# Redesigning a nanobody against a bacterial cysteinyl-tRNA synthetase, one variant at a time

The target is a bacterial cysteinyl-tRNA synthetase, the enzyme that attaches cysteine to its matching tRNA. The sequence used here may be only one domain of it.

Target sequence: MPDITEGDLTFEFPAEWAVSKLDGWSFYRNQFTNVGGGTKSVDIVASEPQGRCLWLIEVKDFRQRTREKVLPLAEEFALKVRDSLAVLAAARFNANDDDEKSFADKALRAHGLRIVLHLEQTARPSKLFPRAVDAADVLQRLKQITKPIDPHPVICSRSDLGRVRWLVK

The binder is a nanobody, a single antibody domain that reaches its target mainly through three loops, CDR1, CDR2 and CDR3. Residues are numbered sequentially along each chain shown, not by an antibody scheme.

Starting nanobody: QVQLVESGGGLVQAGGSLRLSCAASGSIPNIEIMGWYRQAPGKQRELVAAILSGGSTNYADSVKGRFTISRDNAKNTVYLQMNSLKPGDTAVYYCNLKIEKSVKYYDYWGQGTQVTVSS

The two are predicted to dock like this:
């Protein structure tokens, strides 16, 4: 049972899935991060067995803090998705780490690509601590700007899995 | 072409128990996740419990220790045993199946079953 911890959340994936934290790759940190004046990646990359689907997963947890960035969340996520695809493609050819290279090769052979924003927000918003974003507005914007990558982006949480195929504790 | 039949809901006094079941009919390939959601009036639908095909489970914090999810793969049926029921558990409960067939992914929802817990 592969799992990955991101912040206070543990993502538990079905057996035989290959999962990785892309921003922890030596290729990303040591070779790719400064390409084009700076790159960012999604938090988790997950590959289903037999090349069924590649999942790019960003985790945003605003339960205890507000969003500080000026760039809207949908635009930030879209940029991370684009850069993550670039990292995977480049790693397939130029990663020195065999595990990262093999993971990238498997990822690029997938028959489908899905992007997921795992979003946690406060259950008790207030005037001092409002919800950081309107998830419906973010989803609408994502559908517009990521259509060539994934026309059906997903926003999910621990209380609503949406269409994802893993559990989050 | 998957149809879900939920049963086991009803009216129960606080402290009581109910067992929900959700049976899937039709040609049912790989069922990856079986789960129960609930929605109370005026509130958003929330995940109550889910179980992966490998048997791993997850529960909402509000039901841990009181509710148990299980699945019978031979019958393509998921169960929710609800013990020590509270008035706050009053909601319509929906089963959800996440199915993979020929590299396509399908989500099926039950029609919902009412659970009412009287104080």
């Amino acid at each position: 049972m592969p799992d990955i911890t991101e912040g206070d959340l543990t993502f538990e994936f079905p057996a035989e899935w290959a999962v990785s934290k892309l921003d922890g790759w030596s290729f990303y940190r040591n070779q790719f991060t400064n390409v084009g004046g700076g790159t960012k990646s999604v938090d988790i990359v997950a590959s289903e067995p037999q090349g069924r689907c590649l999942w790019l997963i960003e985790v945003k947890d605003f339960r205890q803090r507000t969003r500080e960035k000026v760039l809207p969340l949908a635009e930030e996520f879209a940029l991370k998705v684009r850069d993550s695809l670039a990292v995977l493609a480049a790693a397939r050819f130029n990663a020195n780490d065999d595990d990262e290279k093999s993971f990238a090769d498997k990822a690029l052979r997938a028959h489908g690509l899905r992007i997921v924003l795992h979003l946690e927000q406060t259950a008790r918003p207030s005037k001092l601590f409002p919800r950081a974003v309107d998830a419906a507005d973010v989803l609408q914007r994502l559908k517009q700007i990521t259509k060539p990558i994934d026309p059906h982006p997903v926003i999910c949480s621990r209380s609503d899995l949406g269409r994802v195929r893993w559990l989050v504790k | 072409q998957v149809q879900l039949v939920e049963s086991g809901g009803g009216l129960v006094q606080a402290g009581g128990s109910l067992r929900l079941s959700c049976a899937a009919s039709g040609s049912i390939p790989n069922i990856e996740i079986m789960g129960w959601y609930r929605q109370a009036p005026g509130k958003q639908r929330e995940l109550v419990a889910a179980i992966l095909s490998g048997g791993s489970t997850n529960y909402a914090d509000s039901v841990k220790g009181r509710f148990t999810i299980s699945r019978d793969n031979a019958k393509n049926t998921v169960y929710l045993q609800m013990n020590s029921l509270k008035p706050g558990d009053t909601a319509v409960y929906y089963c959800n199946l996440k199915i993979e067939k020929s590299v396509k992914y399908y989500d099926y929802w039950g029609q919902g079953t009412q659970v009412t817990v009287s104080s």

The site combines strands and loops, and its chemistry is mixed. Arg52, Arg114, Arg163 and Arg165 supply positive charge, Glu12 and Glu48 supply negative charge, and Met1, Trp55, Leu161, Trp166 and Leu167 offer greasy surface. In the starting model, the binder's CDR1 and CDR3 lie around the arginines, while CDR2 reaches Met1, Glu12 and the strand from Leu167 to Lys169.

The structures and the direction of every binding change are computed predictions, and no measurement has confirmed them. Each variant is compared with the template, the best design so far, and replaces it only if predicted to bind better.

1. The first variant carries a single CDR3 substitution, K98E, and its predicted affinity is far lower. In the template, the binder's Lys98 rests against Leu161 and Arg165 of the target, and its side chain hydrogen-bonds to the backbone of Gly162. With glutamate there, the model no longer places the side chain reliably, so no new contact can be read from it. The substitution swaps a positive charge for a negative one and alters the side chain's length and shape, and the likely reading is that glutamate cannot take over lysine's role. The template is unchanged.

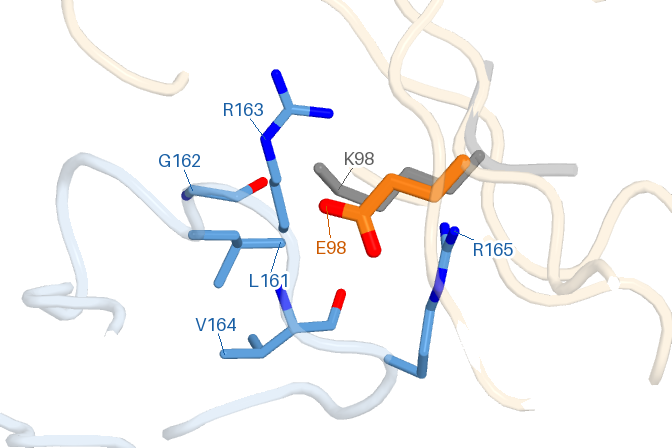
K98E, with the variant laid onto the earlier design's pose: the old lysine is gray, the new glutamate orange, and the target's Leu161, Gly162, Arg163, Val164 and Arg165 blue. The close-ups each come from a single predicted structure, whose polar contacts are dashed; the text follows the consensus of the predictions, so the two can differ.

2. Next comes E32P, in CDR1. This substitution is predicted to destabilize the complex. The binder's Glu32 forms salt bridges with the target's Arg52 and Arg165, although it also sits near Glu48, which carries the same charge. Proline has no charge to offer and makes no lasting contact with the target. Elsewhere, the binder's Val103 leaves Arg52 and its Asp107 loses a salt bridge with Arg165. Losing a negative charge that faces two arginines probably accounts for much of the drop. Glu32 stays in the template.

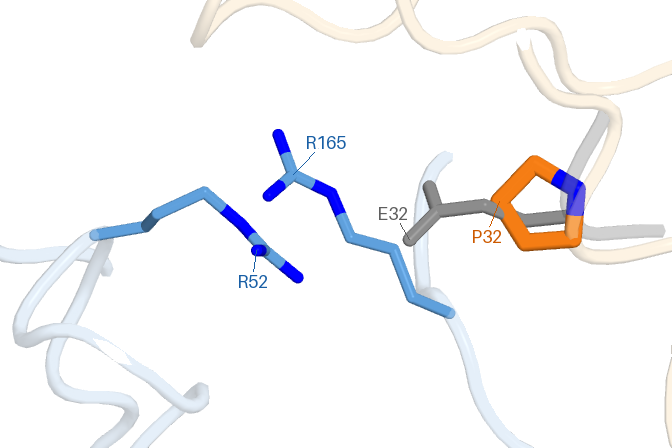
E32P, shown with the target's Arg52 and Arg165.

3. N58D replaces an amide with an acid in CDR2, and predicted affinity is about the same. The side chain of the binder's Asn58 hydrogen-bonds to the backbone of Val168 and lies against Lys169. Aspartate gives up that hydrogen bond but keeps Lys169 and adds contact with Leu167. The two residues are similar in size, so the lost and gained contacts may roughly offset each other. With no predicted gain, asparagine is kept.

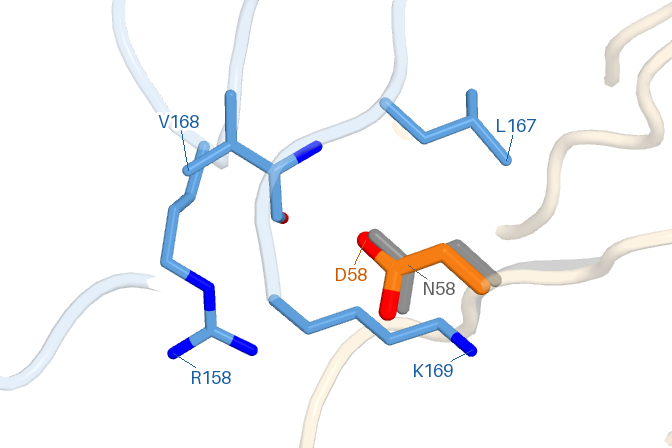
N58D, shown with the target's Arg158, Leu167, Val168 and Lys169.

4. Three substitutions arrive together here: I33M in CDR1, with K101E and Y105L in CDR3. The combination is predicted to be neutral. Met33 keeps the contacts that Ile33 makes with Arg165, Trp166 and Leu167, and adds Leu161. Position 101 has no steady contact with the target before or after. Tyr105 hydrogen-bonds to Glu48 and lies against Glu48 and Arg165; Leu105 gives up Glu48 and settles against Trp55, Arg114 and Arg165. The backbone of Val103 gains a hydrogen bond to Arg114, while Leu52 loses Met1 and Lys98 loses Leu161. A plausible reading is that new greasy contacts make up for the lost polar one, but the individual effects cannot be separated. None of the three is carried forward.

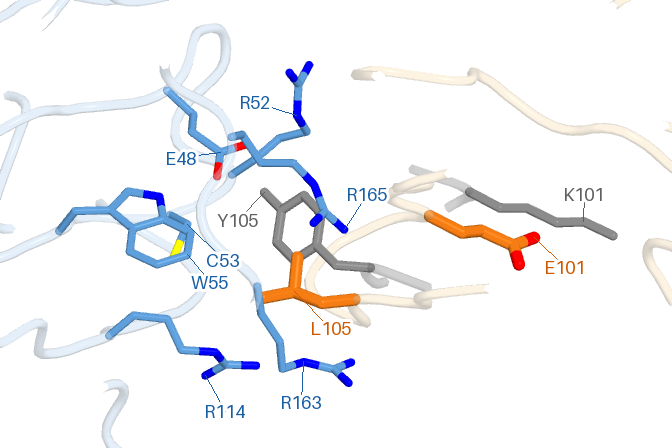
Y105L and K101E, shown with the target's Glu48, Arg52, Cys53, Trp55, Arg114, Arg163 and Arg165.

5. This variant joins I33L in CDR1 to A50P and L52V in CDR2, and its predicted affinity is lower. Leu33 makes only loose contact with Leu161, Val164 and Leu167, where Ile33 had sat firmly against Arg165, Trp166 and Leu167. Pro50 does gain contact with Leu161 and Leu167. Val52, shorter than leucine, keeps Leu167 but no longer reaches Met1. Lys98 also loses Leu161, and Tyr105 loses its packing against Glu48. Poorer greasy contact at positions 33 and 52 may contribute, but the model does not say which substitution matters most. The template keeps its original residues.

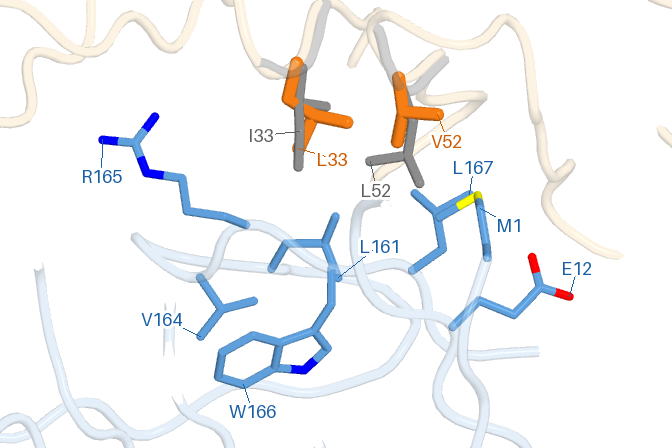
I33L and L52V, shown with the target's Met1, Glu12, Leu161, Val164, Arg165, Trp166 and Leu167.

6. S56N is a small polar exchange in CDR2, and it leaves predicted affinity about where it was. The binder's Ser56 touches Met1 and hydrogen-bonds to Glu12, and Asn56 does both as well. Since both side chains are polar and can form hydrogen bonds, a neutral result seems reasonable. Serine remains in the template.

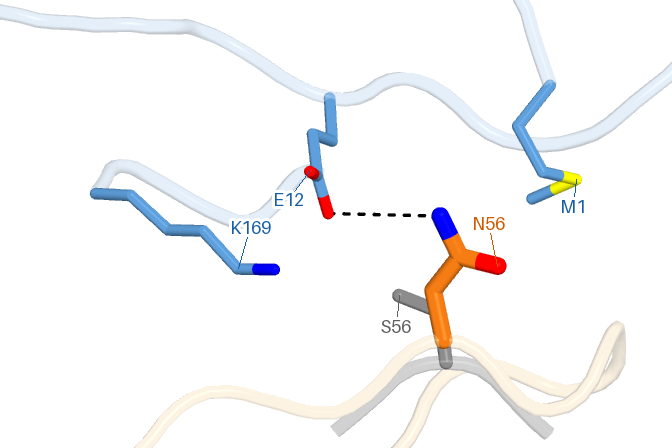
S56N, shown with the target's Met1, Glu12 and Lys169.

7. P29F and I33E in CDR1 are combined with Y105Q in CDR3, and the complex is predicted to be strongly destabilized. The nanobody is now modelled in a different place on the target. Phe29 sits against the target's Arg29, and Glu33 meets Lys69 and Val70 while hydrogen-bonding to the backbone of Val70 and Leu71. Gln105 lies against Lys69, and its own backbone hydrogen-bonds to Arg65. I33E puts a charge where a greasy side chain had met Trp166 and Leu167, which may help explain why the original site is abandoned. With three substitutions at once, that remains a guess. All three are dropped.

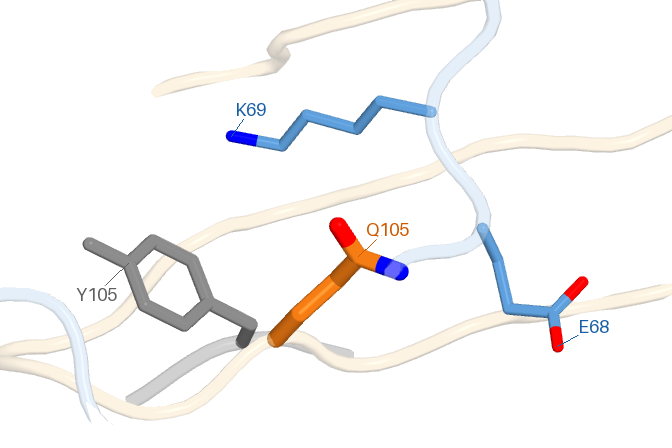
Y105Q, with the old binder laid onto the new pose, shown with the target's Glu68 and Lys69.

8. With Y105W, one aromatic residue replaces another in CDR3, and predicted affinity is lower. Trp105 still hydrogen-bonds to Glu48 and still lies against Arg165, but it loses the packing on Glu48. Its neighbors change more: Glu32 loses its salt bridge with Arg165 while touching Pro14, and Lys98 loses both Leu161 and Arg165. Tryptophan is bulkier than tyrosine, so it may be crowding these neighbors. Tyr105 stays.

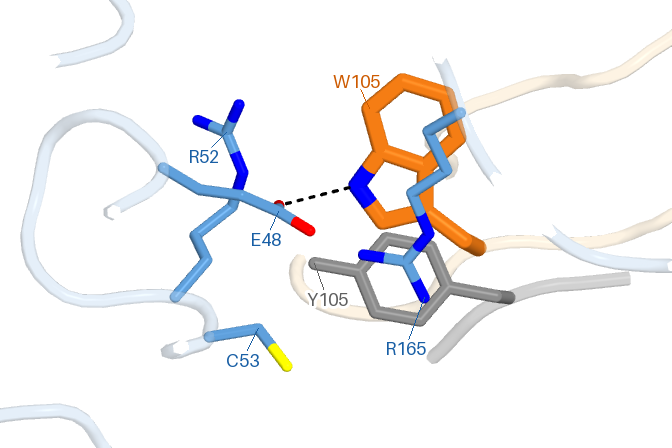
Y105W, shown with the target's Glu48, Arg52, Cys53 and Arg165.

9. I99W, E100Q and Y105L all fall in CDR3, and together they are predicted to stabilize the complex. Trp99 brushes Arg165 only lightly, much as Ile99 did. Glu100 had rested against Arg52; Gln100 instead hydrogen-bonds to Arg165 and lies against it. Leu105 gives up Glu48 and sits against Arg163. Lys98 also reaches Arg163, and Val103 trades Arg52 for His111, while Asp107 loses its salt bridge with Arg165. The new polar contact from Gln100 may help, but no variant tests these three substitutions separately. All three enter the template.

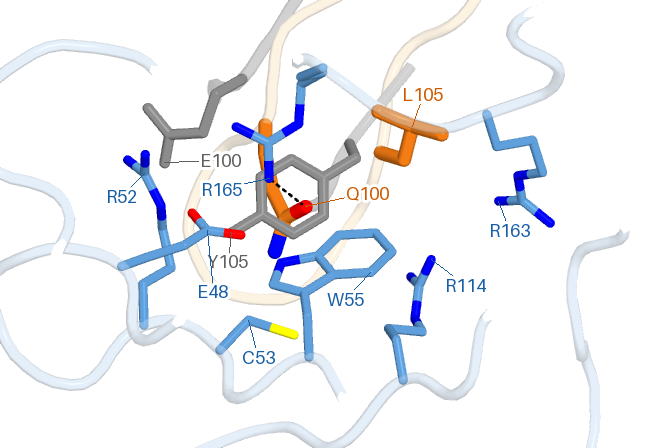
Y105L and E100Q, shown with the target's Glu48, Arg52, Cys53, Trp55, Arg114, Arg163 and Arg165.

10. Built on the new template, this variant combines I33A in CDR1, N58I in CDR2 and L105Q in CDR3. Its predicted affinity is far lower. The template's Ile33 rests on Arg165, Asn58 contacts Leu167 and Lys169 and hydrogen-bonds to the backbone of Val168, and Leu105 lies against Arg163. None of the replacements is placed reliably by the model. Alanine is smaller than isoleucine, and isoleucine lacks asparagine's polar group, so lost contacts are a fair suspicion, though blame cannot be divided among the three. The template stands.

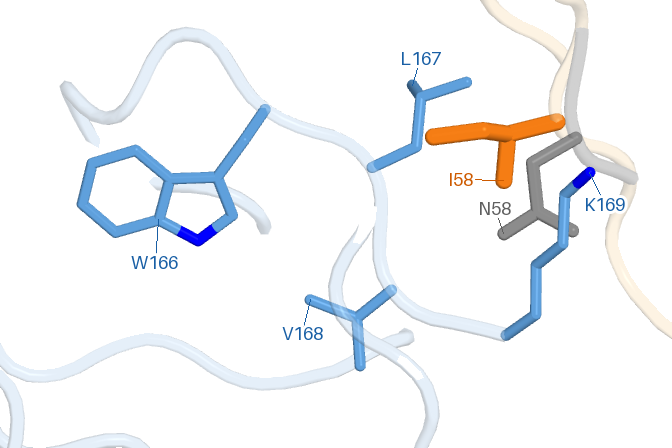
N58I, with the variant laid onto the earlier design's pose, shown with the target's Trp166, Leu167, Val168 and Lys169.

11. K98S returns to the CDR3 lysine, and the complex is again predicted to be much less stable. In the current template, Lys98 hydrogen-bonds to the backbone of Gly162 and lies against Arg163 and Arg165. The model gives no dependable placement for Ser98. Serine is much shorter than lysine, so it probably cannot make the same set of contacts. Lys98 is retained.

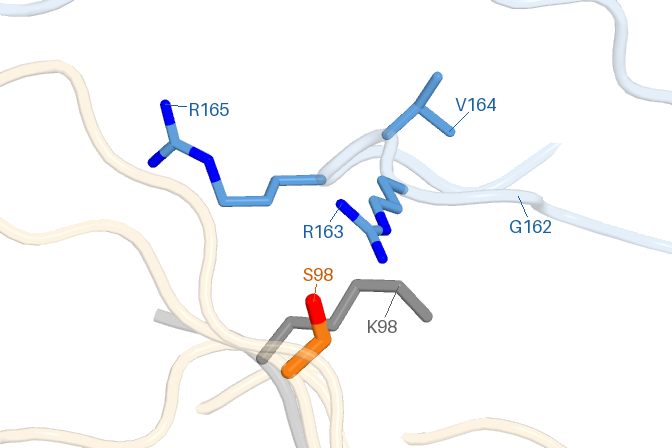
K98S, shown with the target's Gly162, Arg163, Val164 and Arg165.

12. I33M is now tried alone, and predicted affinity barely moves. Ile33 lies against Arg165; Met33 does too, and also reaches Leu161 and Trp166. Both side chains are greasy and of similar bulk, which fits a neutral result, and the extra contacts bring no predicted benefit. Isoleucine stays.

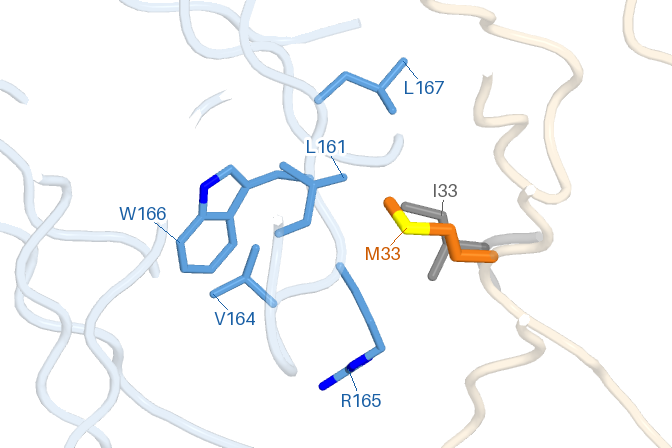
I33M, shown with the target's Leu161, Val164, Arg165, Trp166 and Leu167.

13. K98R keeps the positive charge at position 98, yet predicted affinity is far lower. Arg98 still hydrogen-bonds to the backbone of Gly162, adds the backbone of Val164, and stays against Arg163 and Arg165. Ile33 gains Leu167 and Leu52 gains Phe13, but the side chain of Tyr37 loses its hydrogen bond to the backbone of Leu161. These contacts do not account for so large a fall. Arginine's bulkier head may fit poorly here, but that is only an inference. Lysine remains.

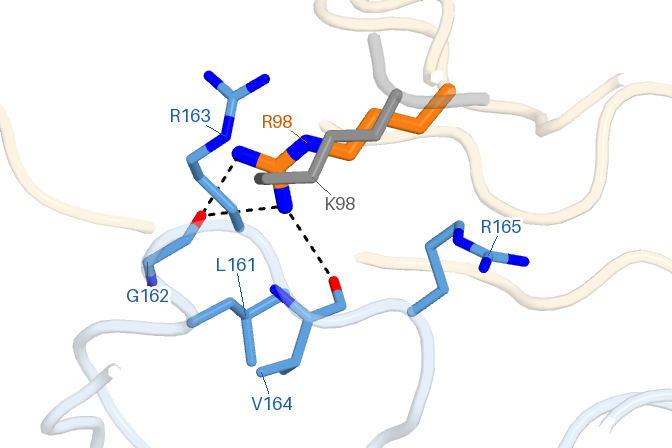
K98R, shown with the target's Leu161, Gly162, Arg163, Val164 and Arg165.

14. Q100W puts a large aromatic side chain in the middle of CDR3, and predicted affinity is far lower. Gln100 hydrogen-bonds to Arg165 and lies against it. Trp100 keeps the packing, adds Val164 and loses the hydrogen bond. Meanwhile Glu32 loses its salt bridge with Arg52 and its contact with Arg165, and no longer sits close to Glu48. Tryptophan's bulk may be what pushes this neighborhood apart. Gln100 is kept.

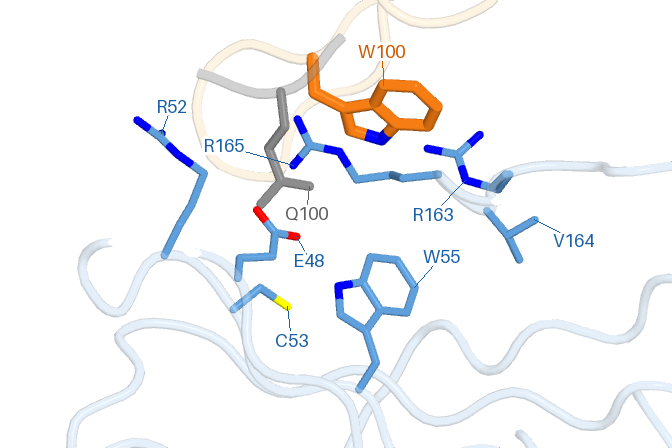
Q100W, shown with the target's Glu48, Arg52, Cys53, Trp55, Arg163, Val164 and Arg165.

15. S102W also adds a tryptophan to CDR3, and this one is predicted to stabilize the complex. Ser102 only grazes Arg52, whereas Trp102 lies against His111. A broad aromatic side chain offers far more contact surface than serine, which probably explains the gain. Trp102 joins the template.

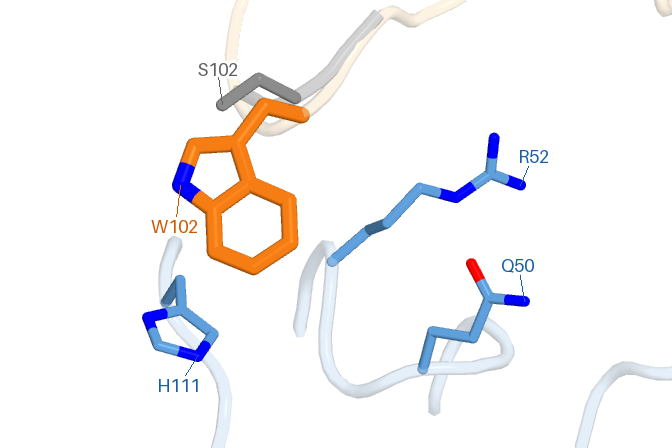
S102W, shown with the target's Gln50, Arg52 and His111.

16. K104R exchanges one positive CDR3 residue for another, with no meaningful change in predicted affinity. Neither side chain has a steady contact with the target, and the charge is the same, so a neutral result is unsurprising. Leu52 gains contact with Met1, without a predicted benefit. Lys104 stays.

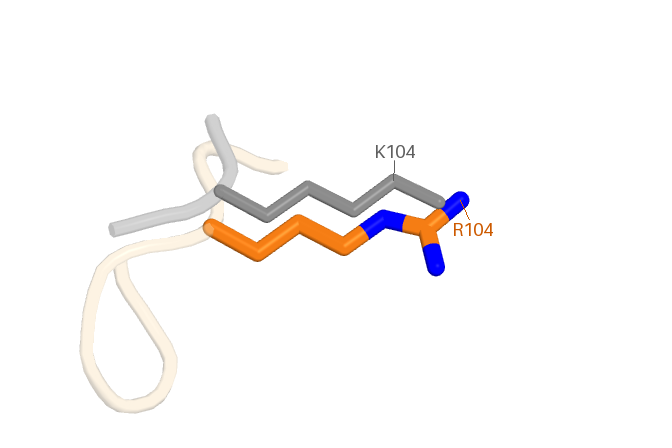
K104R, with no target residue close enough to be drawn.

17. S56N is tried again, now on a template with the altered CDR3, and predicted affinity is higher. As before, serine and asparagine both touch Met1 and hydrogen-bond to Glu12. The differences lie elsewhere: Lys98 moves from Arg163 to Leu161 and comes near the like-charged Arg165, and the backbone of Trp99 gains a hydrogen bond to Arg165. Leu52 loses Pro14, and the backbone of Gln100 loses a hydrogen bond to Arg52. This mixture does not clearly explain the gain. Asn56 is carried forward.

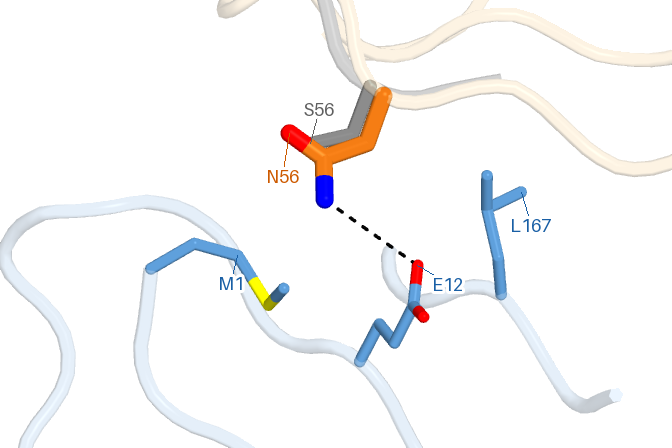
S56N, shown with the target's Met1, Glu12 and Leu167.

The best design overall therefore carries S56N, I99W, E100Q, S102W and Y105L, and its predicted affinity is far higher than that of the starting nanobody.

Final nanobody: QVQLVESGGGLVQAGGSLRLSCAASGSIPNIEIMGWYRQAPGKQRELVAAILSGGNTNYADSVKGRFTISRDNAKNTVYLQMNSLKPGDTAVYYCNLKWQKWVKLYDYWGQGTQVTVSS

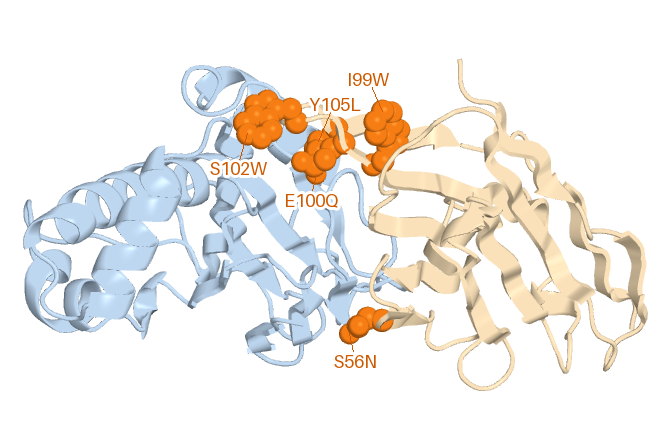
The whole final complex, with the target pale blue, the binder pale orange, and the side chains that differ from the start as orange spheres.

What does this target want from a binder? The predictions favor a lysine at position 98, which meets Leu161 and Arg165 and hydrogen-bonds to the backbone of Gly162. Glutamate, serine and even arginine are all predicted to be much worse there, so positive charge alone is not enough. Position 32 favors glutamate over proline, in keeping with the arginines nearby.

Position 33 suits a greasy side chain beside Arg165 and Trp166. Isoleucine and methionine look interchangeable, while leucine, alanine and glutamate appear only in losing combinations, so their own effects are uncertain. In CDR2, a small polar residue at 56 serves Met1 and Glu12, with asparagine favored only once CDR3 has changed. Asparagine at 58 contacts the strand from Leu167 to Lys169, and aspartate is tolerated in the starting design.

In CDR3, the predictions favor tryptophan at 102, which in the final model lies against Gln50, Arg52 and His111. Position 100 favors polar glutamine over bulky tryptophan. Leucine at 105 fits among Trp55, Arg114, Arg163 and Arg165, but its benefit, like that of tryptophan at 99, was never isolated. The main things to avoid are replacing Lys98, removing the charge of Glu32, and adding bulk at position 100. A large aromatic residue is predicted to help at 102 and hurt at 100, so its position matters as much as its chemistry.